Q: An arginine on one of the target's loops sits where two loops of a nanobody meet. The target is a GST N-terminal domain-containing protein, possibly just one domain of it.

The target sequence is: MAIEYVTGKNKGRVVLYALSTCGWCNKTKELLREMGIEFSYIYVDLLDGQGREDVISAMEKWNPRGSFPTLVINDKHCIVGFHEDEIREALGK

The starting nanobody is: QLQLVESGGGLVQAGGSMRLSCAASRNIEFFPTGWHRQAPGKQRELVAKIDLHRTYYADSVKGRFTISRDNTKNTVYLQMNSLKVEDTAVYYCAAAVLHDDESYWGQGTQVTVSS

Modelled complex:
């Protein structure tokens, strides 16, 4: 499935933009699971048509280079790449 | 561009039920989509919203209203149960691009609850 939901602690709106074949995206996903965070992840490479265009446009607003992973938190904070310390700082406690 | 068309409004007796539909011109899976209402002389208020895996309900409708989405039909529904005269309003469907403030709005559908 191109979009997946993970149940967990509500730390606000957490969206992970990923590629299904991306190792760093998988590390980010697993860190969020380990932390028990409620989040959605979107495998952009599994989307097509207008859905893909919409998602890419949304992601590029926060990360103009379009690189993966891109994590957007509460429509305010963006973490590009796998950065465990930043992720724990933003979503820990 | 995204176009939204509401349907299903009308007259209903208090205690009754009604389902509103919001048909979108294209896939809205990645568009936070919700229902707002505006009663005469009042400000428009958010009633319910569906956003990826999350739903939100205004306190005044919790337990009575249910929002849902059918991505195969590009449609968002508002099931309204146990309707009260205070629920009388024009109901608007609205959607936004993910992470964006820009909204697309329907033209509204009138819901009138009689005692």

How should I read the comparisons?

A: Every structure and binding outcome here is a prediction, with no measured affinity behind it. Each round edits the parent sequence, the best nanobody so far, and is judged against it. Numbering runs sequentially along each chain, following no antibody scheme.

Q: The first round changes Arg54 to Ser in the binder's CDR2. What happens?

A: Arg54 forms a salt bridge with target Glu38 and a hydrogen bond to target Asn10. The edit is predicted to weaken binding. The variant has no reliable placement, but serine is short and uncharged, so losing those links is a plausible cause.

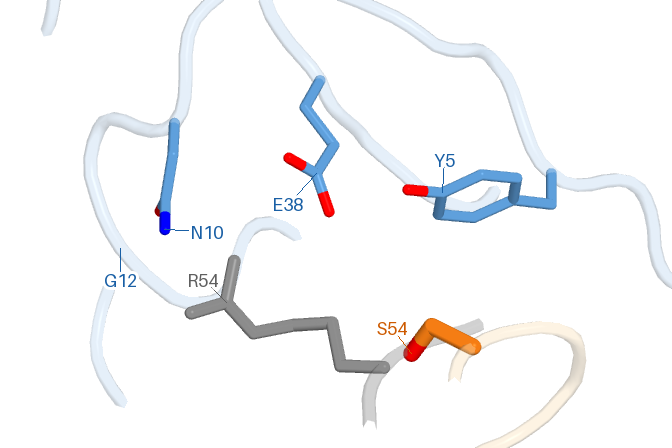
Arg54 to Ser, with the old side chain gray, the new one orange, and target Tyr5, Asn10, Gly12 and Glu38 blue. Only one of the repeated predictions is pictured each time, with dashes for its possible hydrogen bonds; some don't hold up in repeat predictions, and the text doesn't count them.

Q: What about Arg26 to Met in CDR1, with Arg54 to Gln?

A: Arg26 rests against target Gln50 and pairs with target Asp54, while the binder's Arg54 holds target Glu38 and Asn10. This variant comes out behind in the prediction. Its position is uncertain, though removing two positive charges that face acidic residues probably hurts.

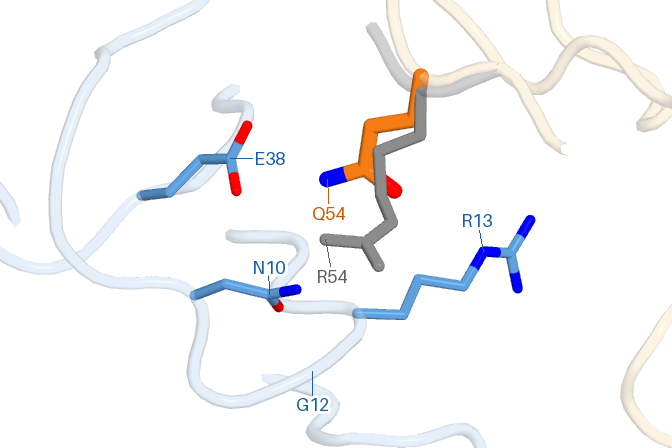
Arg54 to Gln, overlaid on the parent's pose, near target Asn10, Arg13 and Glu38.

Q: And Asp51 to Tyr in CDR2?

A: Asp51 lies against that loop arginine, target Arg13, and makes a salt bridge with it. The modelled interface deteriorates. No trustworthy arrangement emerges, but a neutral ring would be unable to replace the charge pairing.

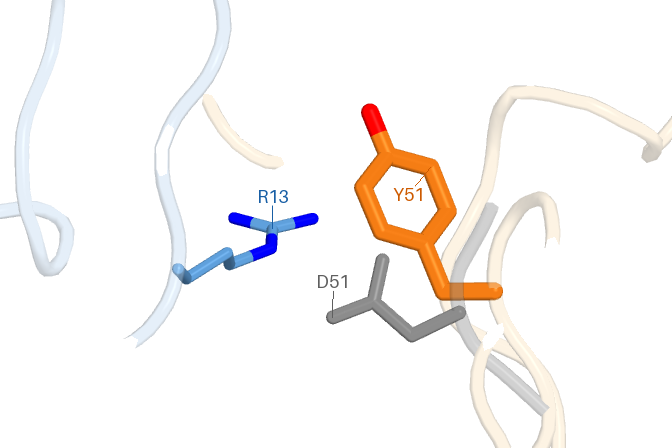
Asp51 to Tyr, overlaid on the parent's pose, beside target Arg13.

Q: How do Leu52 to Trp and Asp100 to Ile fare together?

A: Leu52 grazes target Ile3, Val15 and Ser40, and Asp100, in CDR3, forms a salt bridge with target Lys61. Predicted binding weakens. Without a dependable pose, crowding by tryptophan and the loss of the charge both remain possible causes.

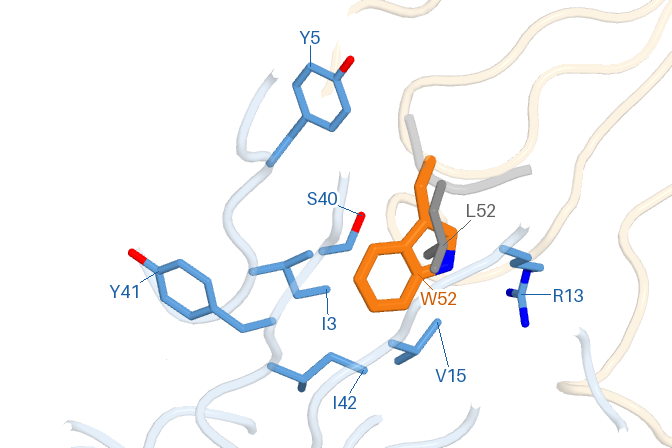
Leu52 to Trp among target residues including Ile3, Val15, Ser40 and Ile42.

Q: What comes of Phe30 to Val with Pro32 to Ile, both in CDR1?

A: Phe30 covers a hydrophobic patch of target Ile3, Ile42, Leu47 and Val55, while Pro32 just brushes target Arg13. The pair comes out ahead in the prediction, and both edits enter the parent sequence. Val30 keeps target Leu47 and Val55, and Ile32 still hardly reaches the arginine. Binder Val97 now meets target Asp54, while binder Leu98 leaves target Arg13. The loops may settle more comfortably, but neither edit can take the credit alone.

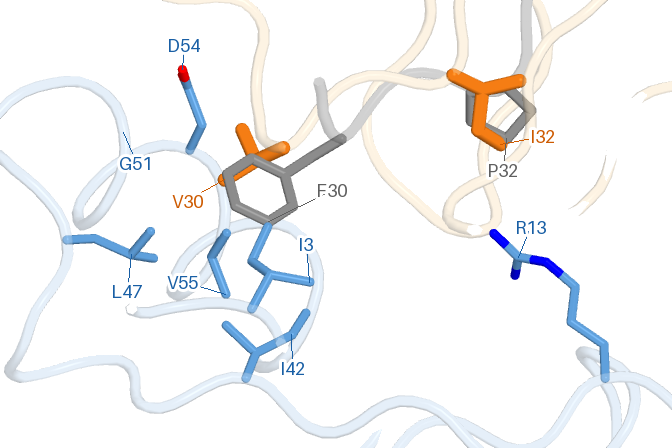
Phe30 to Val and Pro32 to Ile, with target Ile3, Arg13, Ile42, Leu47 and Val55.

Q: Suppose the edit is Asp51 to Trp.

A: Asp51 still pairs with target Arg13, and replacing it is predicted to weaken binding. Tryptophan leans on target Arg13 and Ser40, but the salt bridge goes, as do hydrogen bonds from binder Arg54 and His99 to that target loop. As with tyrosine, bulk seems a poor trade for negative charge.

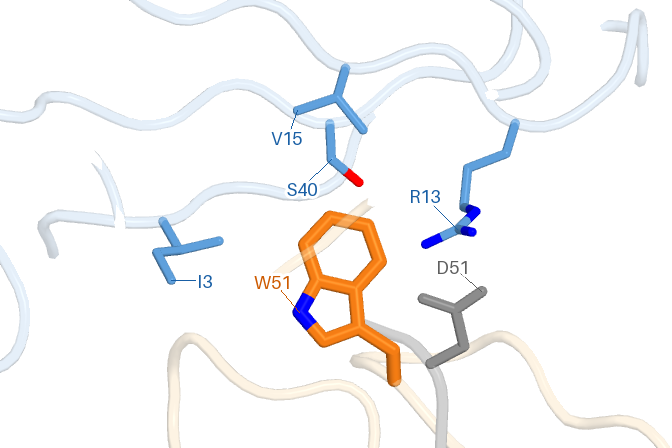
Asp51 to Trp beside target Ile3, Arg13, Val15 and Ser40.

Q: What does Val30 to Trp do?

A: Val30 touches target Leu47 and Val55. The prediction is essentially level, so valine stays. Tryptophan keeps both contacts, adds target Ala2 and Gly51, and hydrogen-bonds to target Asp54. Binder Leu98 loses target Tyr17, which may offset the gains.

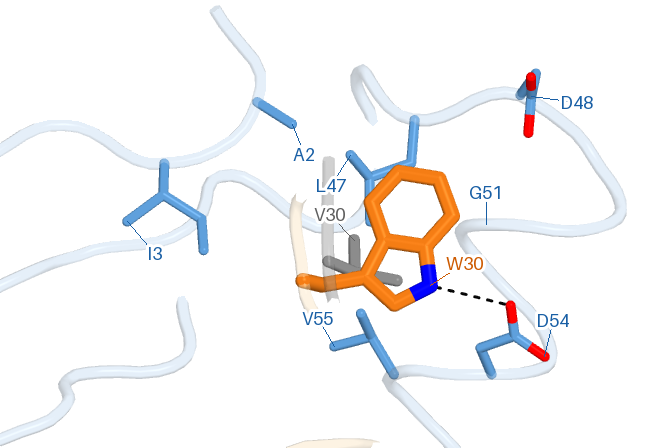
Val30 to Trp with target Ala2, Leu47, Gly51, Asp54 and Val55.

Q: And Arg26 to Leu with Leu98 to Phe?

A: Arg26 engages target Gln50 and Asp54, and Leu98 sits against target Tyr17. The variant falls far behind in the prediction and cannot be placed with confidence. Leucine cannot form the salt bridge, and phenylalanine may fit poorly, but their effects are not separable.

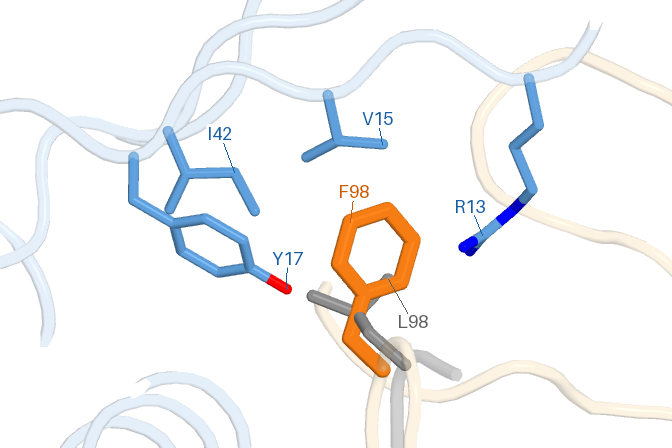
Leu98 to Phe near target Arg13, Val15, Tyr17 and Ile42.

Q: What about Ser103 to Pro in CDR3?

A: Ser103 has no lasting contact with the target. The edit is predicted to strengthen binding and joins the parent sequence. Proline makes no steady contact either, but binder Leu98 shifts from target Tyr17 to Ala58 and Trp62. Binder Val97 leaves target Asp54, and binder His99 loses its hydrogen bond to target Arg13. Proline restricts the backbone, so it may favor a useful loop shape.

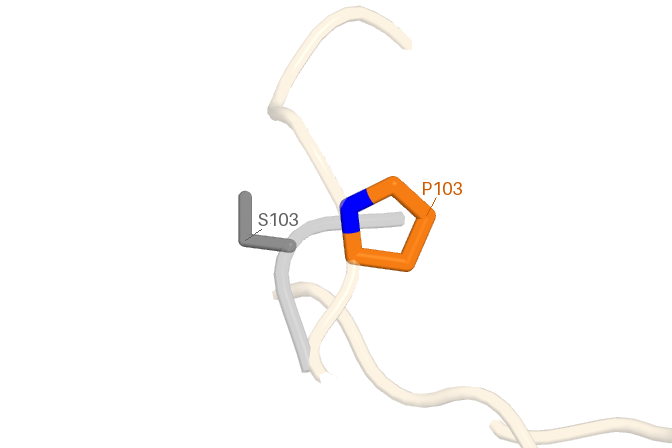
Ser103 to Pro, with no target residue near enough to draw.

Q: How does His53 to Gly with Val97 to Arg compare?

A: His53 lies against target Tyr5, and Val97 against target Ala58. The modelled interface improves, and both edits are carried forward. Arg97 forms a salt bridge with target Asp54. Gly53 only skims the surface, but neighboring Leu52 settles onto target Ser40 with a backbone hydrogen bond. Some contacts go, including binder Arg54's bond to target Asn10. The added charge, a closer approach by CDR2, or both could explain the gain.

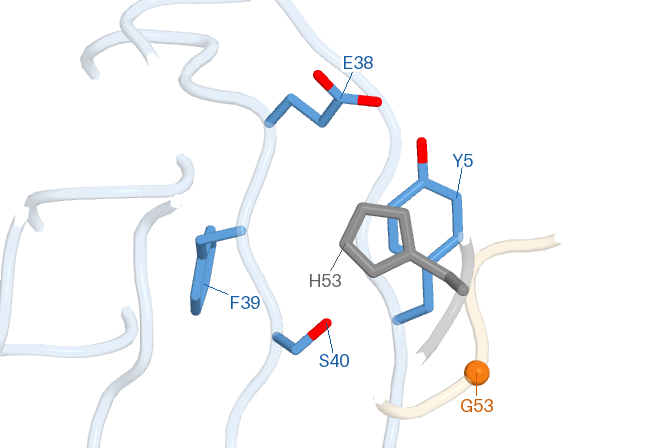
His53 to Gly beside target Tyr5, Glu38, Phe39 and Ser40.

Q: What follows from Arg26 to His and Ile32 to Tyr?

A: Arg26 still holds target Gln50 and Asp54, and Ile32 lightly touches target Arg13. The modelled interface deteriorates sharply. His26 loses the salt bridge and scarcely reaches target Gln50, Tyr32 finds no steady partner, and binder Val30 slips off target Asp54. The lost charge is a likely contributor, though tyrosine may share the blame.

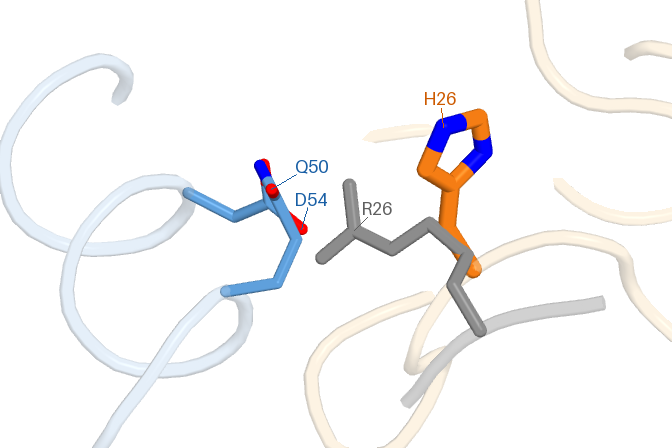
Arg26 to His near target Gln50 and Asp54.

Q: And Arg26 to Ser with Leu52 to Ile?

A: Arg26 has those same partners, while Leu52 nestles among target Ile3, Val15, Ser40 and Ile42. These edits come out behind in the prediction. Ser26 makes no stable contact, and Ile52 loses target Ile3 but keeps the rest, backbone bond included. Binder His99 trades its hydrogen bond to target Tyr17 for one to target Asp54. The missing arginine is again a suspect.

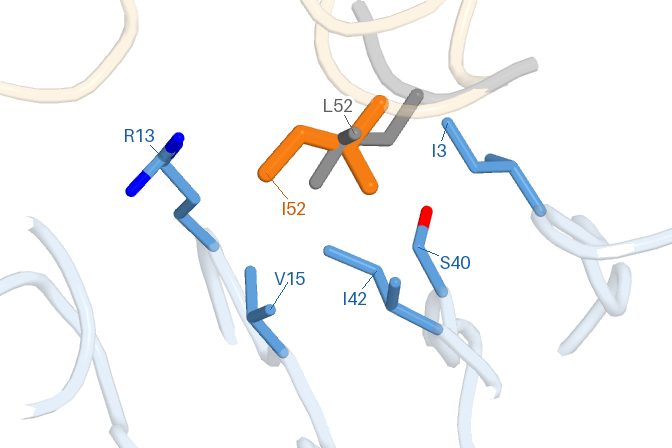
Leu52 to Ile among target Ile3, Arg13, Val15, Ser40 and Ile42.

Q: Does Leu98 to Met change anything?

A: In this parent sequence, Leu98 contacts target Tyr17 and Ala58. Predicted binding is about the same, and leucine stays. Methionine keeps target Tyr17 and reaches Ile42, suggesting that another flexible hydrophobic chain serves comparably.

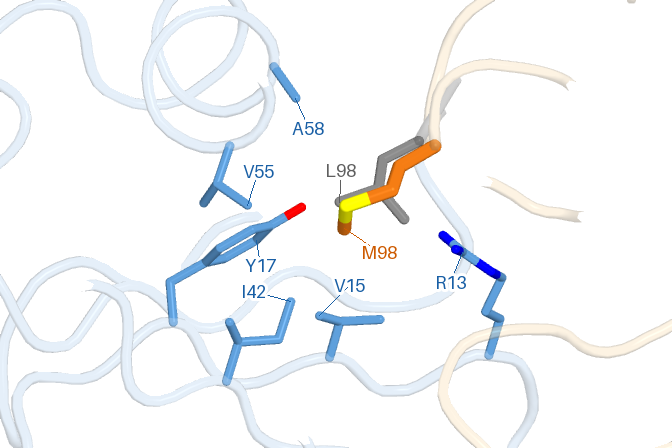
Leu98 to Met with target residues including Tyr17, Ile42 and Ala58.

Q: What about Asn27 to Asp with Phe31 to Asn?

A: Asn27 hydrogen-bonds to target Asp48, and Phe31 grazes target Asp54. The pair is predicted to weaken binding greatly, and no reliable pose emerges. A new negative charge near target Asp48 could be repelled, and removing the phenyl ring might unsettle CDR1.

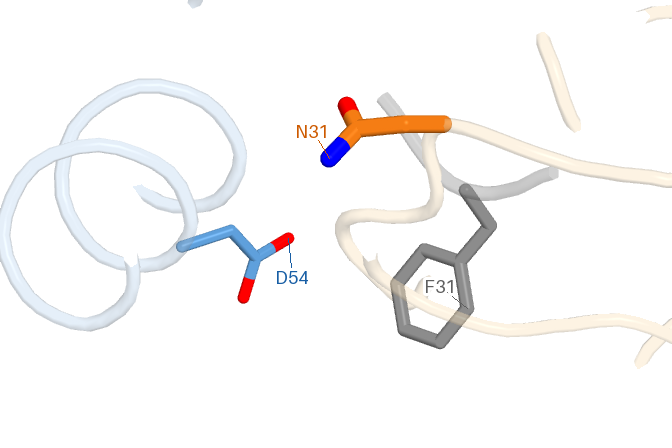
Phe31 to Asn, overlaid on the parent's pose, beside target Asp54.

Q: How about Glu29 to Val with His99 to Phe?

A: Glu29 rests on target Ile3, while His99 hydrogen-bonds to target Tyr17 and Asp75 and touches Val72. The variant comes out roughly even in the prediction and is not kept. Val29 makes only glancing contacts, and Phe99 lies against target Ala58. The contacts do not explain why losing the hydrogen bonds costs so little.

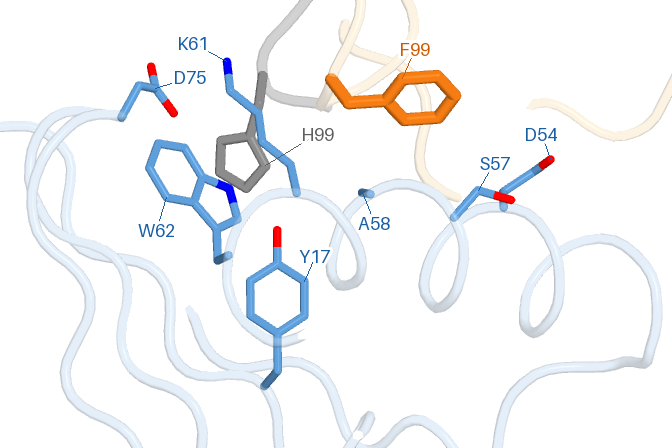
His99 to Phe with target Tyr17, Ala58, Lys61, Trp62 and Asp75.

Q: What does Val30 to Trp do in the current parent sequence?

A: Val30 now touches target Leu47, Asp54 and Val55. The modelled interface holds about level, so valine remains. Tryptophan spreads over target Asp48, Gln50, Gly51 and Val55 and hydrogen-bonds to Asp54. Meanwhile, binder His99 exchanges its partners for target Ala58 and Lys61, so gains and losses may cancel.

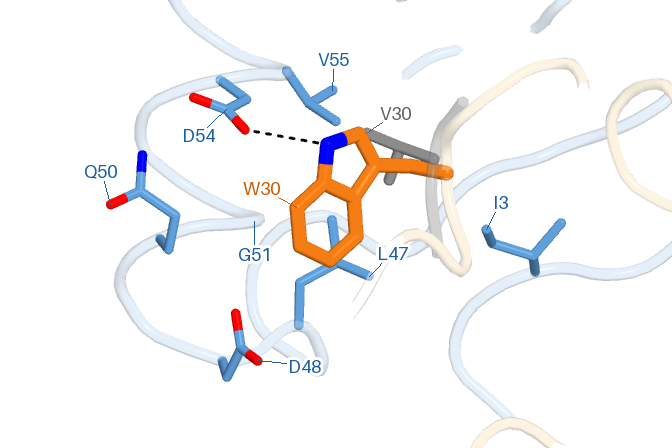
Val30 to Trp near target Asp48, Gln50, Gly51, Asp54 and Val55.

Q: And Glu29 to Tyr with Leu98 to Glu?

A: Glu29 contacts target Ile3, and Leu98 contacts target Tyr17 and Ala58. The prediction puts this variant behind. Tyr29 adds target Leu47 and Gly51, but Glu98 lands beside the negative target Asp75, and binder His99 loses target Tyr17 and Val72. Repulsion probably outweighs the extra packing.

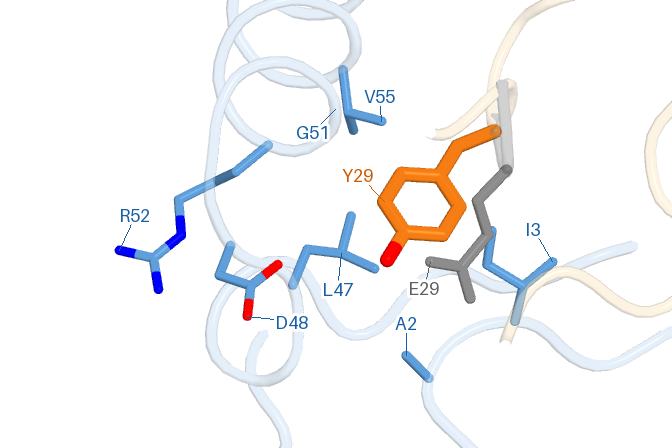
Glu29 to Tyr with target residues including Ile3, Leu47 and Gly51.

Q: What happens with Arg54 to Ile?

A: The binder's Arg54 lies along target Tyr5 and Glu38, forming a salt bridge with the latter. Binding is predicted to weaken. Isoleucine touches both residues but lacks the bridge, which points to charge as the important feature and fits the serine and glutamine variants too.

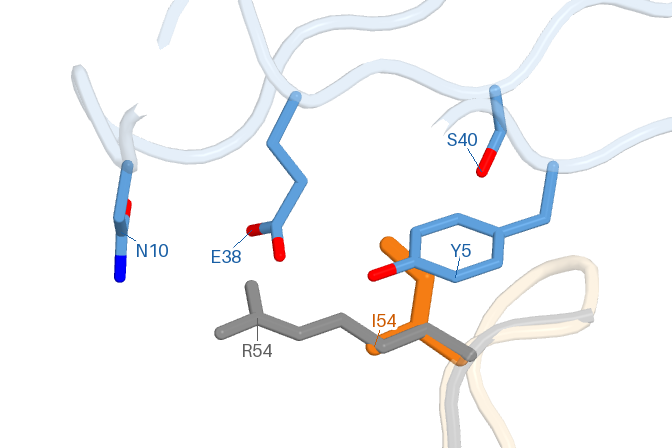
Arg54 to Ile beside target Tyr5, Asn10, Glu38 and Ser40.

Q: And Asp51 to Trp with His99 to Val?

A: Asp51 pairs with target Arg13, and His99 engages target Tyr17, Val72 and Asp75. This combination comes out far behind in the prediction. Trp51 presses against target Arg13 and Val15, Val99 merely touches target Asp75, and binder Leu98 loses target Tyr17. Giving up polar links in both loops may compound the cost.

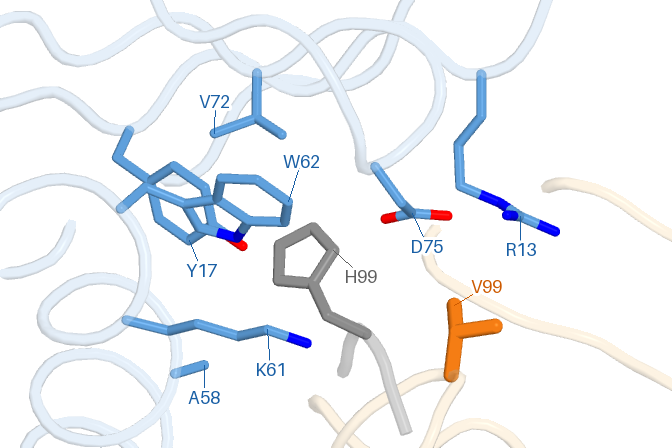
His99 to Val with target residues including Tyr17, Val72 and Asp75.

Q: Which design stands highest overall?

A: It carries Phe30 to Val, Pro32 to Ile, His53 to Gly, Val97 to Arg and Ser103 to Pro. It comes out far ahead of the start in the prediction, with moderate confidence in its modelled interface.

Its sequence is: QLQLVESGGGLVQAGGSMRLSCAASRNIEVFITGWHRQAPGKQRELVAKIDLGRTYYADSVKGRFTISRDNTKNTVYLQMNSLKVEDTAVYYCAAARLHDDEPYWGQGTQVTVSS

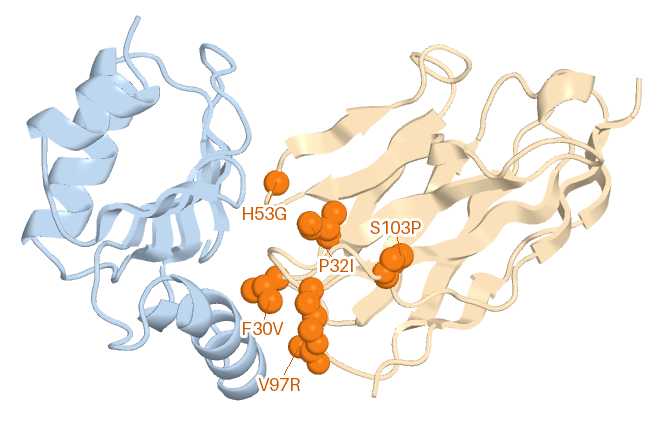
The whole final complex, with the target pale blue, the binder pale orange, and side chains that differ from the start as orange spheres.

Q: What does this target want from a binder?

A: The predictions favor complementary charges around modest hydrophobic contacts. The clearest cases, each supported by single edits, are binder Asp51 facing target Arg13 and binder Arg54 facing target Glu38. Binder Arg26 and Arg97 both pair with target Asp54, although the evidence for them comes only from combined edits.

Among the binder's nonpolar positions, Val30 covers target Leu47 and Val55, with tryptophan doing no better. Leu52 lies on the target's strands, with glycine as its neighbor, and leucine or methionine suits position 98 beside target Tyr17. Pro103 is favored without steady contact, probably through loop shape. Binder Asn27 and His99 supply hydrogen bonds, though phenylalanine at 99 is tolerated in one pairing.

The predictions argue against trading the binder's salt bridges at 26, 51 and 54 for neutral side chains, however large. More tentatively, they disfavor acidic residues near target Asp48 or Asp75.